Student: The target is the DUF3768 domain-containing protein from the Rhizobium/Agrobacterium group, with this sequence: MEKVVDPKIFRIRYLNDELRTEGSCRNGRVVAAGRLAQEHEKIGAVAAAVAAFDEWSDGDDPYGEHDFGKLDVDGEAVIWKIDYFSLDELHGSDHPEDPNVTVRILTLMFAEDY
The binder is an antibody Fv, and its starting heavy and light chains are: VH: QVQLQESGPGLVKPSETLSLTCTVSGGSVSSSSYGWGWIRQPPGKGLEWIGSIYHLGITNYNPSLKSRVTISVDTSKNQFSLKMNSMTAADTAVYYCARIDFYFPIGNYVELVEYFAYWGQGTLVTVSS VL: QSALTQPPSVSGAPGQRVAISCTGSSANIGPGYAVHWYQQLPRTAPKLLIYGNSFRASGVPDRFSGSQSGTSASLVITGLQPEDEADYFCQSSEGIFTPHVFGTGTKVTVL

Predicted starting complex, target first:
Amino acid sequence: MEKVVDPKIFRIRYLNDELRTEGSCRNGRVVAAGRLAQEHEKIGAVAAAVAAFDEWSDGDDPYGEHDFGKLDVDGEAVIWKIDYFSLDELHGSDHPEDPNVTVRILTLMFAEDY
Amino acid sequence: QVQLQESGPGLVKPSETLSLTCTVSGGSVSSSSYGWGWIRQPPGKGLEWIGSIYHLGITNYNPSLKSRVTISVDTSKNQFSLKMNSMTAADTAVYYCARIDFYFPIGNYVELVEYFAYWGQGTLVTVSS
Amino acid sequence: QSALTQPPSVSGAPGQRVAISCTGSSANIGPGYAVHWYQQLPRTAPKLLIYGNSFRASGVPDRFSGSQSGTSASLVITGLQPEDEADYFCQSSEGIFTPHVFGTGTKVTVL
């Protein structure tokens, strides 16, 4: 495993944590996908549990960006992830540390839809 | 159908603490599907969001009021409450409680944004000696 | 938090079309934000009219419509009726658990 020393990781982590825990950031969006998007009564509980998530592991967060996690919510396995897009949303962002040129999307889903 | 009803004093003296309660019926204040908010309107003026409380005790407050506002939930009474310290004449307003809904469908996804779906009737709070 | 700017008043005769603008900045309207609209009849609480830029709340007539473009949103009332005389407020939100920003309010007068 290669060790990457990139000071931008802490900036990315800060922006990812802001979106997840506060529900917004510049050019940030939160969406539900798959079965969760159809079961509207569960979205609030999933969103709140994801906002409270703090169980970081090297297996799920190897670079420390805080861009992915798994948790149980009321007996159901949930996955959340953050993806970075260019402002036109057609490509990945070349600068995920810069919220002015990055659309950051937090997706909530049941693990079966991952 | 959910209904919300504000209750509390109509008159508060300057420097005292306002305490208001919103009683929820036709739904549960502890529901993970919704948030709960407080909004105020000075007489003849516009609306100002005060703060919100969500599932698991997550709260968010208007930055201009944050230092003197606390919102809490009492699940046993199916109520949520507003406490606002250090009241002044500028705080005279009608105070509303409201249910916050989160959902905005986009194709096969649901974008999570907030809006105030249902409002209480409001209660006038006057700050006067 | 800056308020969203609305005209203080608009007016129209019955049957006419009126439009209410809600002007913000890239910090409160645009990508990642949704605009919602509330109707406040005289001496009553606000009522949700439009959410998510353009979705009508339950029971709202289709003569009310909303749209958003750039850093502005618009509420349009077609076929203006006397009962539409009210104050109208826009509100923006950005995701969940977030601060809310209301517009300055617009009084609609039916001539």
Residues are counted straight along each chain. Nothing here was measured at the bench: every structure and every effect on binding is a computed prediction.

Student: The first variant carries heavy E111L + heavy E114P + light F97Y. Is it worse at binding than the starting design?

Tutor: No, it's predicted to be far better, so all three substitutions are carried forward. In CDR-H3, heavy E111 lies against the target's V31, while L111 lies against the target's R29. In CDR-L3, light F97 sits on the target's A47 and A48, and Y97 moves to E22 and G23. Heavy 114 has no lasting contact either way. One plausible reason is that losing an acid from a partly greasy surface helps, but the three changes arrive together, so none can claim the credit.

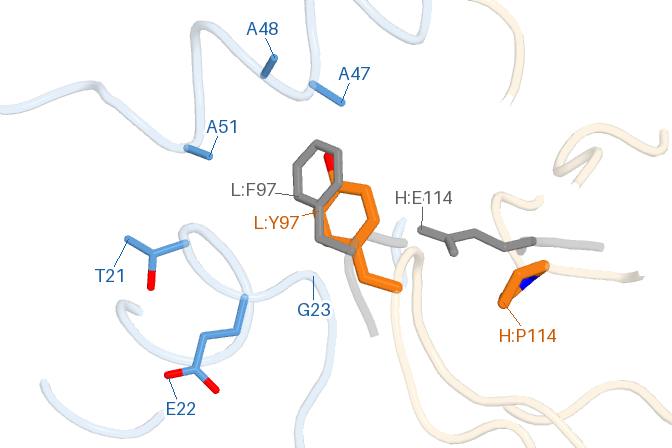
Light F97Y and heavy E114P, with the old side chains in gray, the new ones in orange and target residues T21, E22, G23, A47, A48 and A51 in blue. Only one of the repeated predictions is pictured each time, with dashes for its possible hydrogen bonds; a bond that most other predictions lack is treated as absent in the text.

Student: Next is heavy Y103F + heavy L111E + light T98S. Explain how it changes binding to the target.

Tutor: It is predicted to erode binding badly, so the best design so far stays as it is. Heavy F103 keeps Y103's contact with the target's I43 and adds H40. Heavy E111 swaps R29 for V31, and its neighbor L112 loses V31. Light 98 only brushes S24 before and after. The returning acid at heavy 111 is a reasonable suspect, since charge sits poorly against valine, though the variant doesn't isolate it.

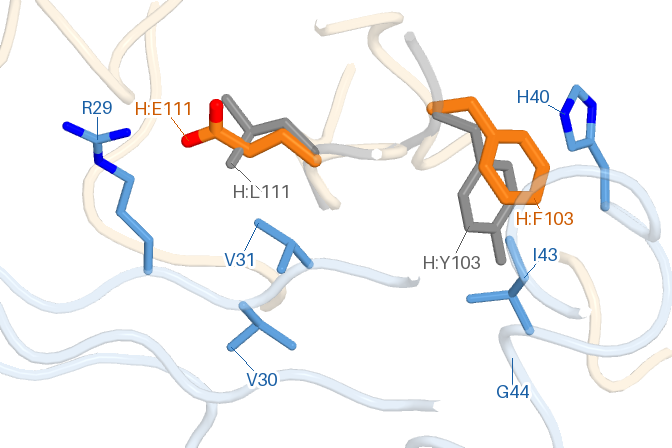
Heavy Y103F and heavy L111E beside target residues R29, V30, V31, H40, I43 and G44.

Student: Now light G32N + light T98S, again on the best design so far. Is binding impaired by this pair?

Tutor: Not at all; it's predicted to be greatly enhanced, and both substitutions are kept. Light G32, in CDR-L1, has no side chain to offer and merely grazes the target's G28 and R29. N32 rests against N27 and R29 and hydrogen-bonds to R29. Light S98 touches the target as lightly as T98 did, with E22 now also in reach. The likely reason is that a polar side chain at light 32 suits this polar patch.

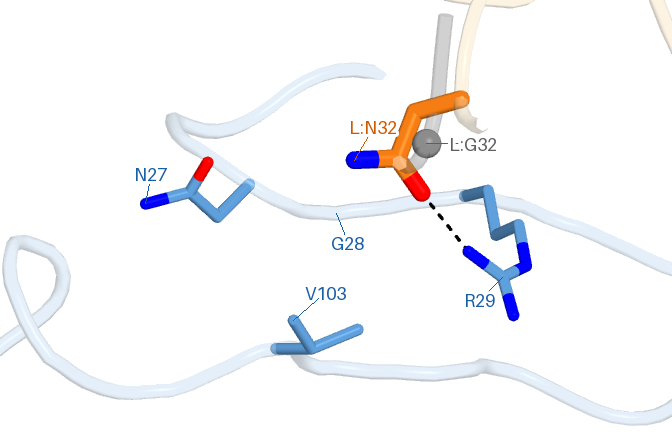
Light G32N beside target residues N27, G28, R29 and V103.

Student: Then heavy V110Y + light P31D + light I96Y + light Y97N. Should this combination be avoided?

Tutor: Yes, predicted binding drops sharply, and none of the four is kept. In the best design so far, heavy V110 pairs backbone to backbone with the target's A32 and fits against A37 and I43. Light I96 pairs the same way with G23 and also lies on V30, while light Y97 covers E22. Light P31 only skims R29. The variant's own modelled pose is too uncertain to read contacts from, so they can't show which change does the damage. Tyrosine's bulk in place of valine at heavy 110 is one possibility.

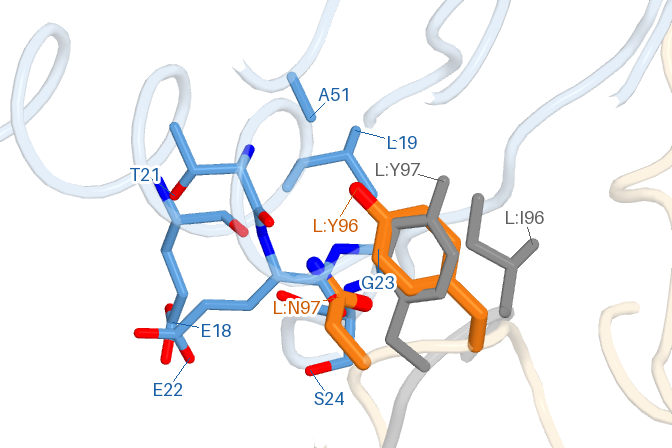
Light I96Y and light Y97N, with the variant laid onto the earlier design's pose, near target residues E18, L19, T21, E22, G23, S24 and A51.

Student: Please excuse the basic question, but what does heavy N60S + heavy Y115W + light E94P + light H100Q do to affinity for the target?

Tutor: It is predicted to raise it, and all four substitutions join the best design so far. Oddly, heavy 60, heavy 115 and light 100 have no lasting target contact before or after, and light 94 only grazes G23 and S24. The shifts are elsewhere. Heavy F102 now rests on the target's G44, and light Y97 reaches A51 and hydrogen-bonds through its side chain to the backbone of A48. Against that, light I96 loses its backbone pairing with G23, and light N32 its packing against R29. The contacts don't explain how the edits cause this.

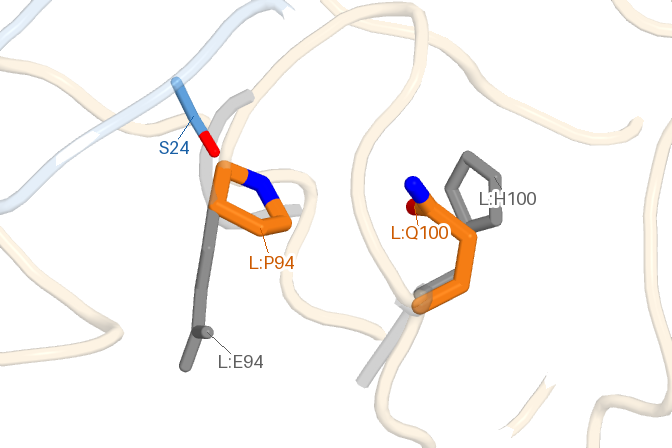
Light E94P and light H100Q near target residue S24.

Student: Next, heavy F102G + heavy L111I + light P31N + light Y33I. Is this binder a worse binder than the best design so far?

Tutor: Yes, it's predicted to bind far worse, and the best design so far is unchanged. Heavy F102 loses its place on the target's G44 when it becomes glycine. Heavy I111 gives up L111's contact with R29 and just skims V30 and V31. Light I33 loses even Y33's light touch on C25, R26 and N27, and light N32 comes away from N27 and G28. Light 31 has no lasting contact in either version. Lost side-chain surface is a likely factor, but four changes blur the cause.

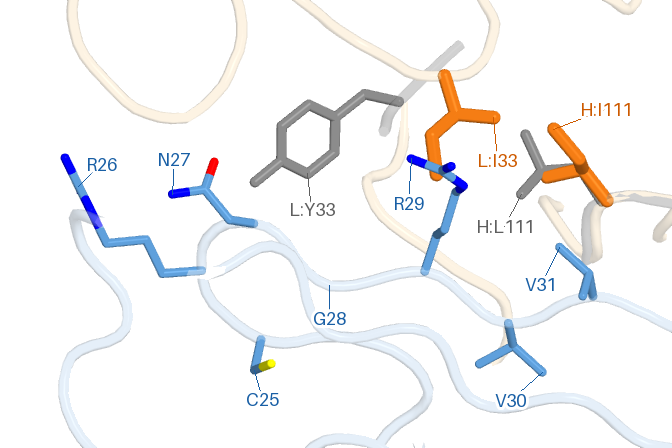
Heavy L111I and light Y33I near target residues C25, R26, N27, G28, R29, V30 and V31.

Student: Now heavy Y103G + light A27G + light P94K. Is this variant worse at binding than the best design so far?

Tutor: No, it's predicted to be better, and all three are carried forward. Heavy Y103 lies on the target's H40 and I43; G103 scarcely reaches H40. Yet the backbone of neighboring heavy F102 now hydrogen-bonds to H40, and light N32 is back against R29. Light G27 makes no lasting contact, and light K94 only grazes S24. Perhaps a small, flexible glycine lets CDR-H3 settle better than a bulky ring does, but the other two changes could share in the gain.

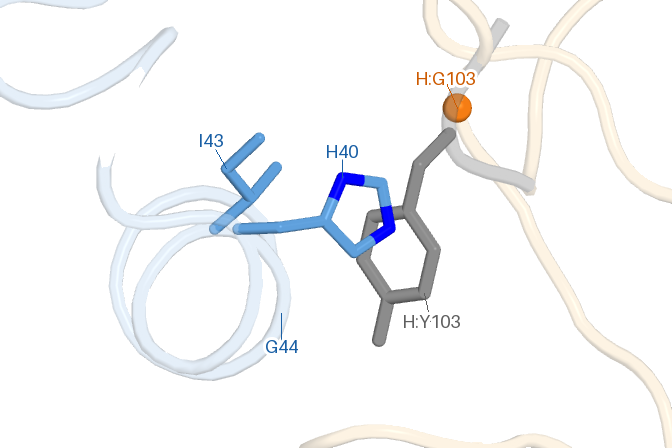
Heavy Y103G beside target residues H40, I43 and G44.

Student: Then heavy L56W + heavy L111D + light Y33R. Explain how it changes binding.

Tutor: It is predicted to erode binding severely, so nothing is kept. In CDR-H2, heavy W56 holds on to the target's A48 and adds G44. Its neighbors pay, though: heavy H55 leaves A45 and A48, and heavy S32 leaves A45 for a side-chain hydrogen bond to the backbone of E41. Heavy D111 only skims R29, V30 and V31. Light R33 gains hydrogen bonds to the backbone of C25 and G28, and light S98 gains one to S24. Tryptophan's size may be what displaces the neighbors, but the acid at heavy 111 is just as suspect.

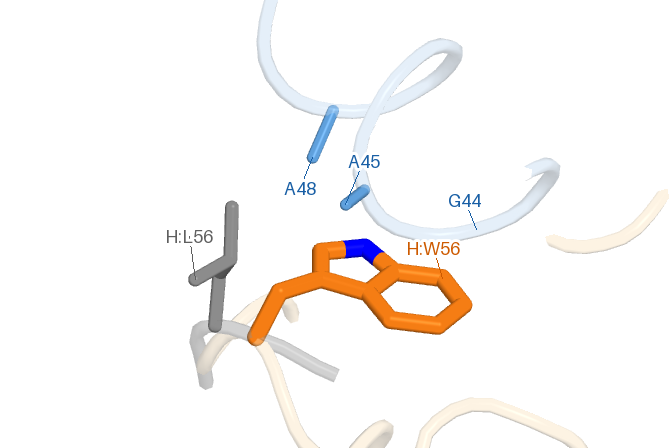
Heavy L56W, with the old binder laid onto the new pose, near target residues G44, A45 and A48.

Student: What about heavy G103R + light Y97R? Is binding impaired?

Tutor: Yes, strongly impaired by prediction, and neither is kept. New contacts do appear. Heavy R103 hydrogen-bonds to the backbone of the target's H40 and lies on H40 and I43. Light R97 bonds to the backbone of T21, rests on T21 and E22, and pairs backbone to backbone with E22. The losses are light Y97's contact with A51 and its bond to A48, heavy F102's backbone bond to H40, heavy H55's contact with A48 and light N32's with R29. A likely reason is that flexible, charged arginine can't replace an aromatic ring beside alanine.

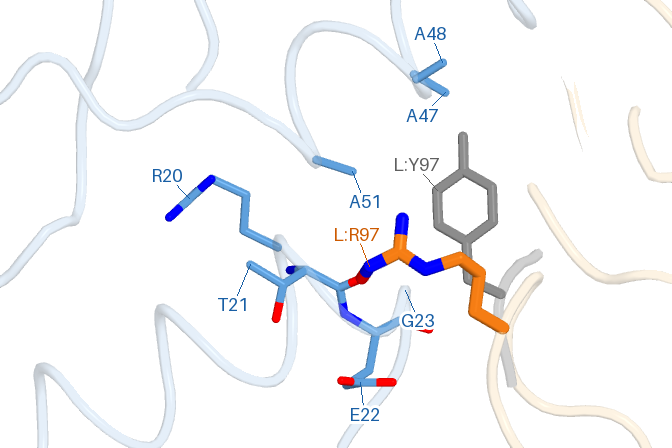
Light Y97R near target residues R20, T21, E22, G23, A47, A48 and A51.

Student: Next is heavy S32M + light G95L. Should it be avoided?

Tutor: Yes, predicted binding drops, plainly though not drastically, and the best design so far stands. Heavy M32, in CDR-H1, still sits on the target's A45, as S32 does. Light G95 just brushes G23 and S24, whereas L95 spreads over L19, G23, R29 and V30. Meanwhile light Y97 loses E22 and its bond to the backbone of A48, and heavy H55 slides from A45 to G44. Light K94 does gain a bond to the backbone of C25. The added bulk at light 95 may be disturbing Y97, though heavy 32 also changed.

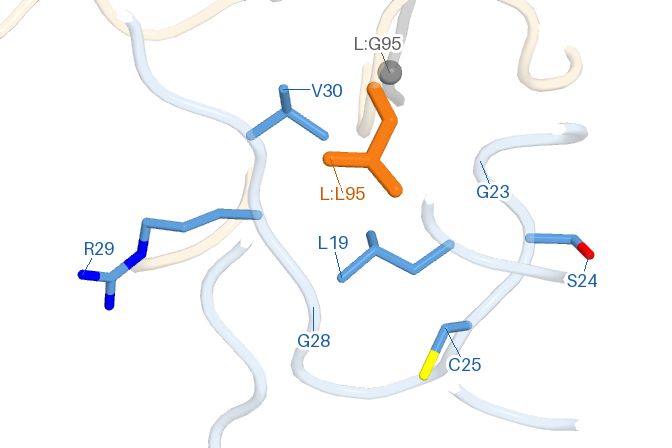
Light G95L near target residues L19, G23, S24, C25, G28, R29 and V30.

Student: Please excuse another basic question: what does heavy L112R + light Y97M do to affinity?

Tutor: It is predicted to reduce it greatly, and neither is kept. Heavy L112 normally pairs backbone to backbone with the target's V30 and nestles against V30, V31 and I43. Light Y97 covers E22 and A51 and bonds to the backbone of A48. The variant's modelled pose is too unsure to say what replaces these contacts. Still, a charged arginine among valines and isoleucine is an unfavorable swap, and probably part of the trouble.

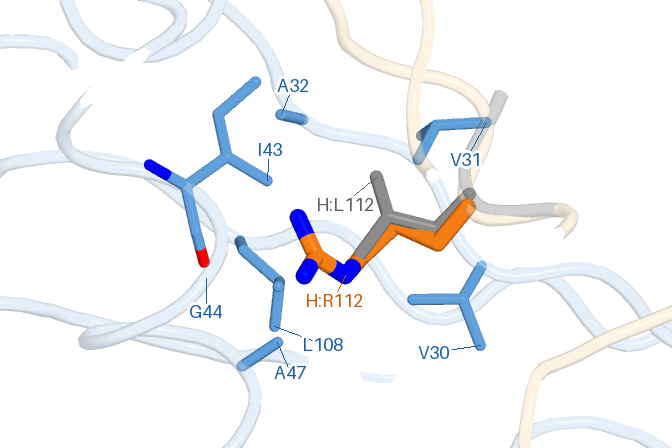
Heavy L112R, with the variant laid onto the earlier design's pose, near target residues V30, V31, A32, I43, G44, A47 and L108.

Student: Now heavy I58P + heavy Y109E + light P31E. Is this a worse binder than the best design so far?

Tutor: No, it's predicted to bind about the same, so the best design so far is kept. Heavy P58 loses I58's contact with the target's A48, and heavy L56 and H55 also come away from the helix alanines. Heavy E109 stays on V31 and A33, just as Y109 does. Light E31 ends up close to the target's E89, a like charge that would be expected to repel. The contacts alone would suggest a loss, and they don't explain why none is predicted.

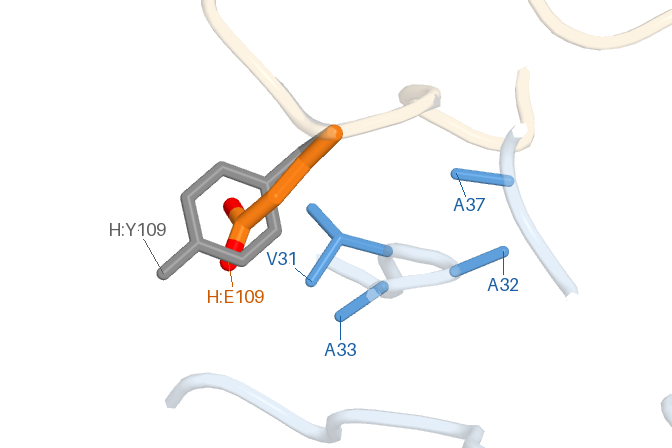
Heavy Y109E near target residues V31, A32, A33 and A37.

Student: Then heavy L112Y + light P31E. Is this variant worse at binding?

Tutor: Yes, far worse by prediction, and it is dropped. Heavy Y112 keeps the backbone pairing with the target's V30 and still touches V30 and I43, adding A47 but losing V31. Light Y97 loses A51 and its bond to A48, and light N32 loses G28. Light E31 makes no lasting contact, and the same substitution sat in the previous variant without a predicted loss. That points toward heavy 112, where tyrosine is probably too large for leucine's place.

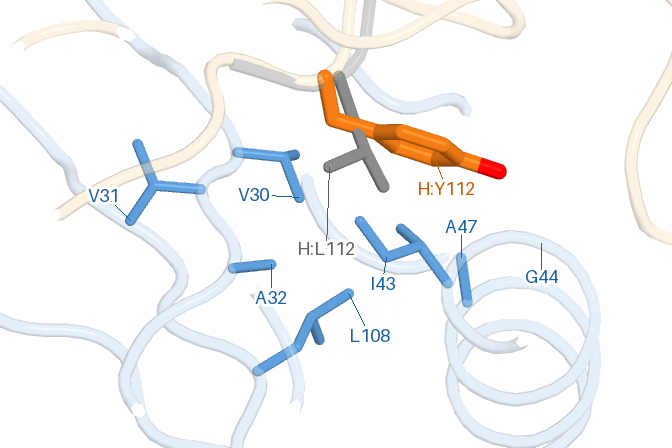
Heavy L112Y near target residues V30, V31, A32, I43, G44, A47 and L108.

Student: Next, light P31D + light K94E + light S98T. Explain what it does to binding.

Tutor: It is predicted to leave binding about as is, so the best design so far stays. Light E94 gains a hydrogen bond to the target's S24, which K94 only grazes. Light S98 bonds to E22's backbone through both its side chain and its own backbone; T98 gives that up and rests on S24. Light N32 loses G28 and Y97 loses A51, while light D31 has no lasting contact. Gains and losses may roughly cancel.

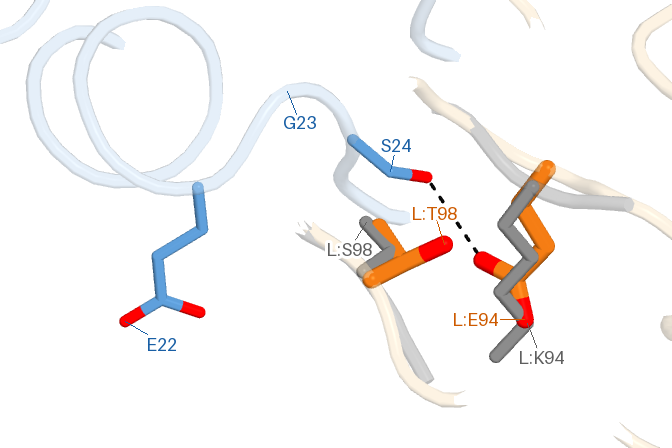
Light S98T and light K94E near target residues E22, G23 and S24.

Student: Now heavy G103F + light P31S + light N32D + light S98N. Is binding impaired?

Tutor: Yes, heavily by prediction, and none is kept. Light N32 touches the target's N27, G28 and R29 and hydrogen-bonds to R29, whereas D32 only skims N27. Heavy F103 covers H40 and I43, but heavy F102 loses its backbone bond to H40. Light N98 trades its E22 bonds for S24, and light S31 makes no lasting contact. An acid might be expected to attract R29, yet no such contact forms, and the contacts don't say why.

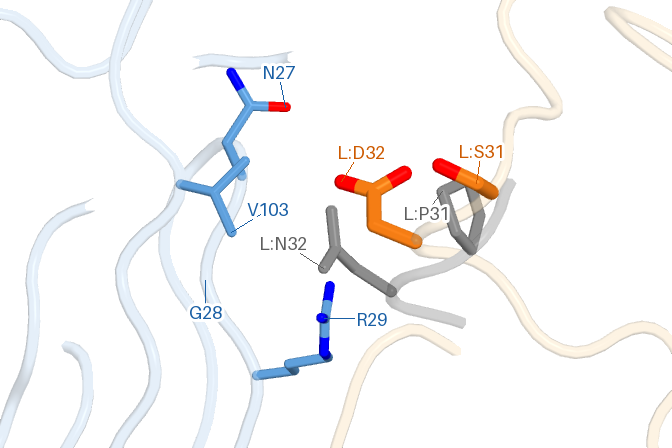
Light N32D and light P31S near target residues N27, G28, R29 and V103.

Student: What about heavy L112N + light Y97W? Should it be avoided?

Tutor: Yes, predicted binding falls steeply, and the best design so far is unchanged. Heavy L112 gives up its greasy side chain against the target's V30, V31 and I43 for a polar one, a likely mismatch. Light W97 is still aromatic but lacks the hydroxyl of Y97, which bonds to A48's backbone. The modelled pose is again too uncertain to show new contacts or to divide the blame.

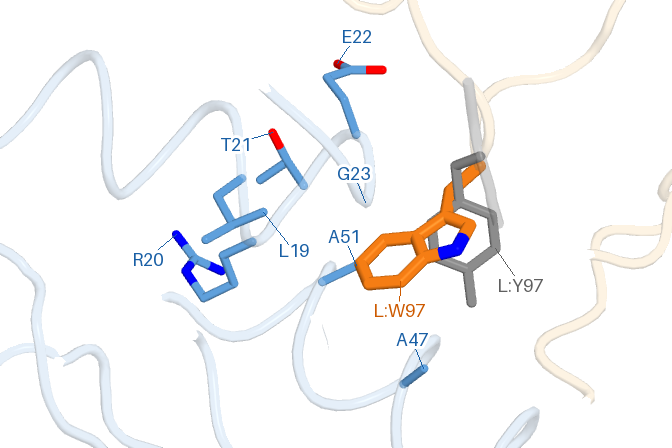
Light Y97W near target residues L19, R20, T21, E22, G23, A47 and A51.

Student: And what does heavy G103N + light I96A + light Y97L do to affinity?

Tutor: It is predicted to reduce it greatly, so nothing is carried forward. Heavy N103 bonds to the backbone of the target's H40 and rests on I43, but heavy F102 loses its own backbone bond to H40. Light L97 keeps E22, pairing with its backbone, yet loses A51 and the bond to A48. Light A96 shifts its faint touch from G23 to E22, and light N32 trades its packing on R29 for a bond to N27. Leucine lacks both tyrosine's ring and its hydroxyl, a probable part of the loss.

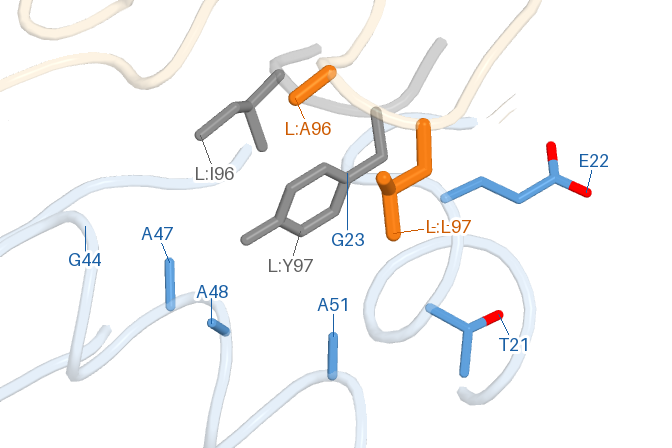
Light Y97L and light I96A near target residues T21, E22, G23, G44, A47, A48 and A51.

Student: Which design comes out on top overall?

Tutor: The one made by heavy Y103G + light A27G + light P94K, on top of the earlier gains. It is predicted to bind far better than the starting design, and its chains are: VH: QVQLQESGPGLVKPSETLSLTCTVSGGSVSSSSYGWGWIRQPPGKGLEWIGSIYHLGITSYNPSLKSRVTISVDTSKNQFSLKMNSMTAADTAVYYCARIDFGFPIGNYVLLVPWFAYWGQGTLVTVSS VL: QSALTQPPSVSGAPGQRVAISCTGSSGNIGPNYAVHWYQQLPRTAPKLLIYGNSFRASGVPDRFSGSQSGTSASLVITGLQPEDEADYFCQSSKGIYSPQVFGTGTKVTVL

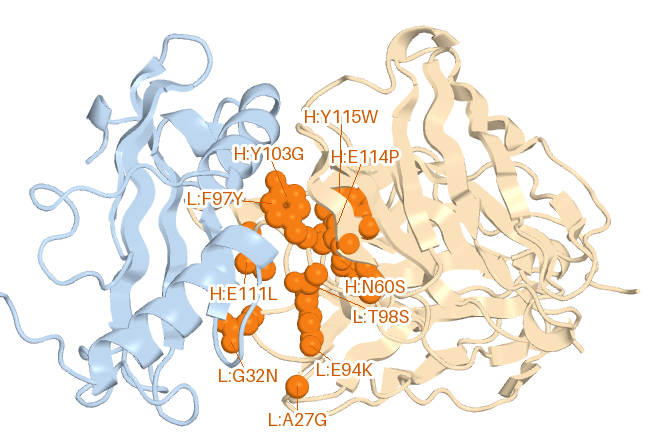
The whole final complex, with the target in pale blue, the binder in pale orange and the side chains that differ from the start as orange spheres.

Student: So what does this target want from a binder?

Tutor: The predictions favor a greasy CDR-H3 along the target's strand at R29 to A32, reaching over to I43 on the helix. Heavy 112 should stay leucine: arginine, asparagine and tyrosine all appear in far worse variants. Heavy 111 also favors leucine, with glutamate, aspartate and even isoleucine in losing company. Heavy V110 is best left alone, on thinner evidence. Heavy 103 seems to prefer glycine, since arginine, phenylalanine and asparagine all add contacts there without a predicted gain.

On the light chain, position 97 favors tyrosine, a ring with a hydroxyl, between E22 and the helix alanines A48 and A51. Asparagine, arginine, methionine, tryptophan and leucine all come with large predicted losses. Light 32 favors asparagine, facing N27, G28 and R29, and aspartate is a risk. Light 95 is probably better small.

Other places look forgiving: heavy 58 and 109 and light 31, 94 and 98 each accept at least one substitution at no predicted cost. Most of these changes were tried in company, so each preference is a lead rather than a proof. The broadest caution is that adding contacts isn't enough if a new side chain disturbs its neighbors.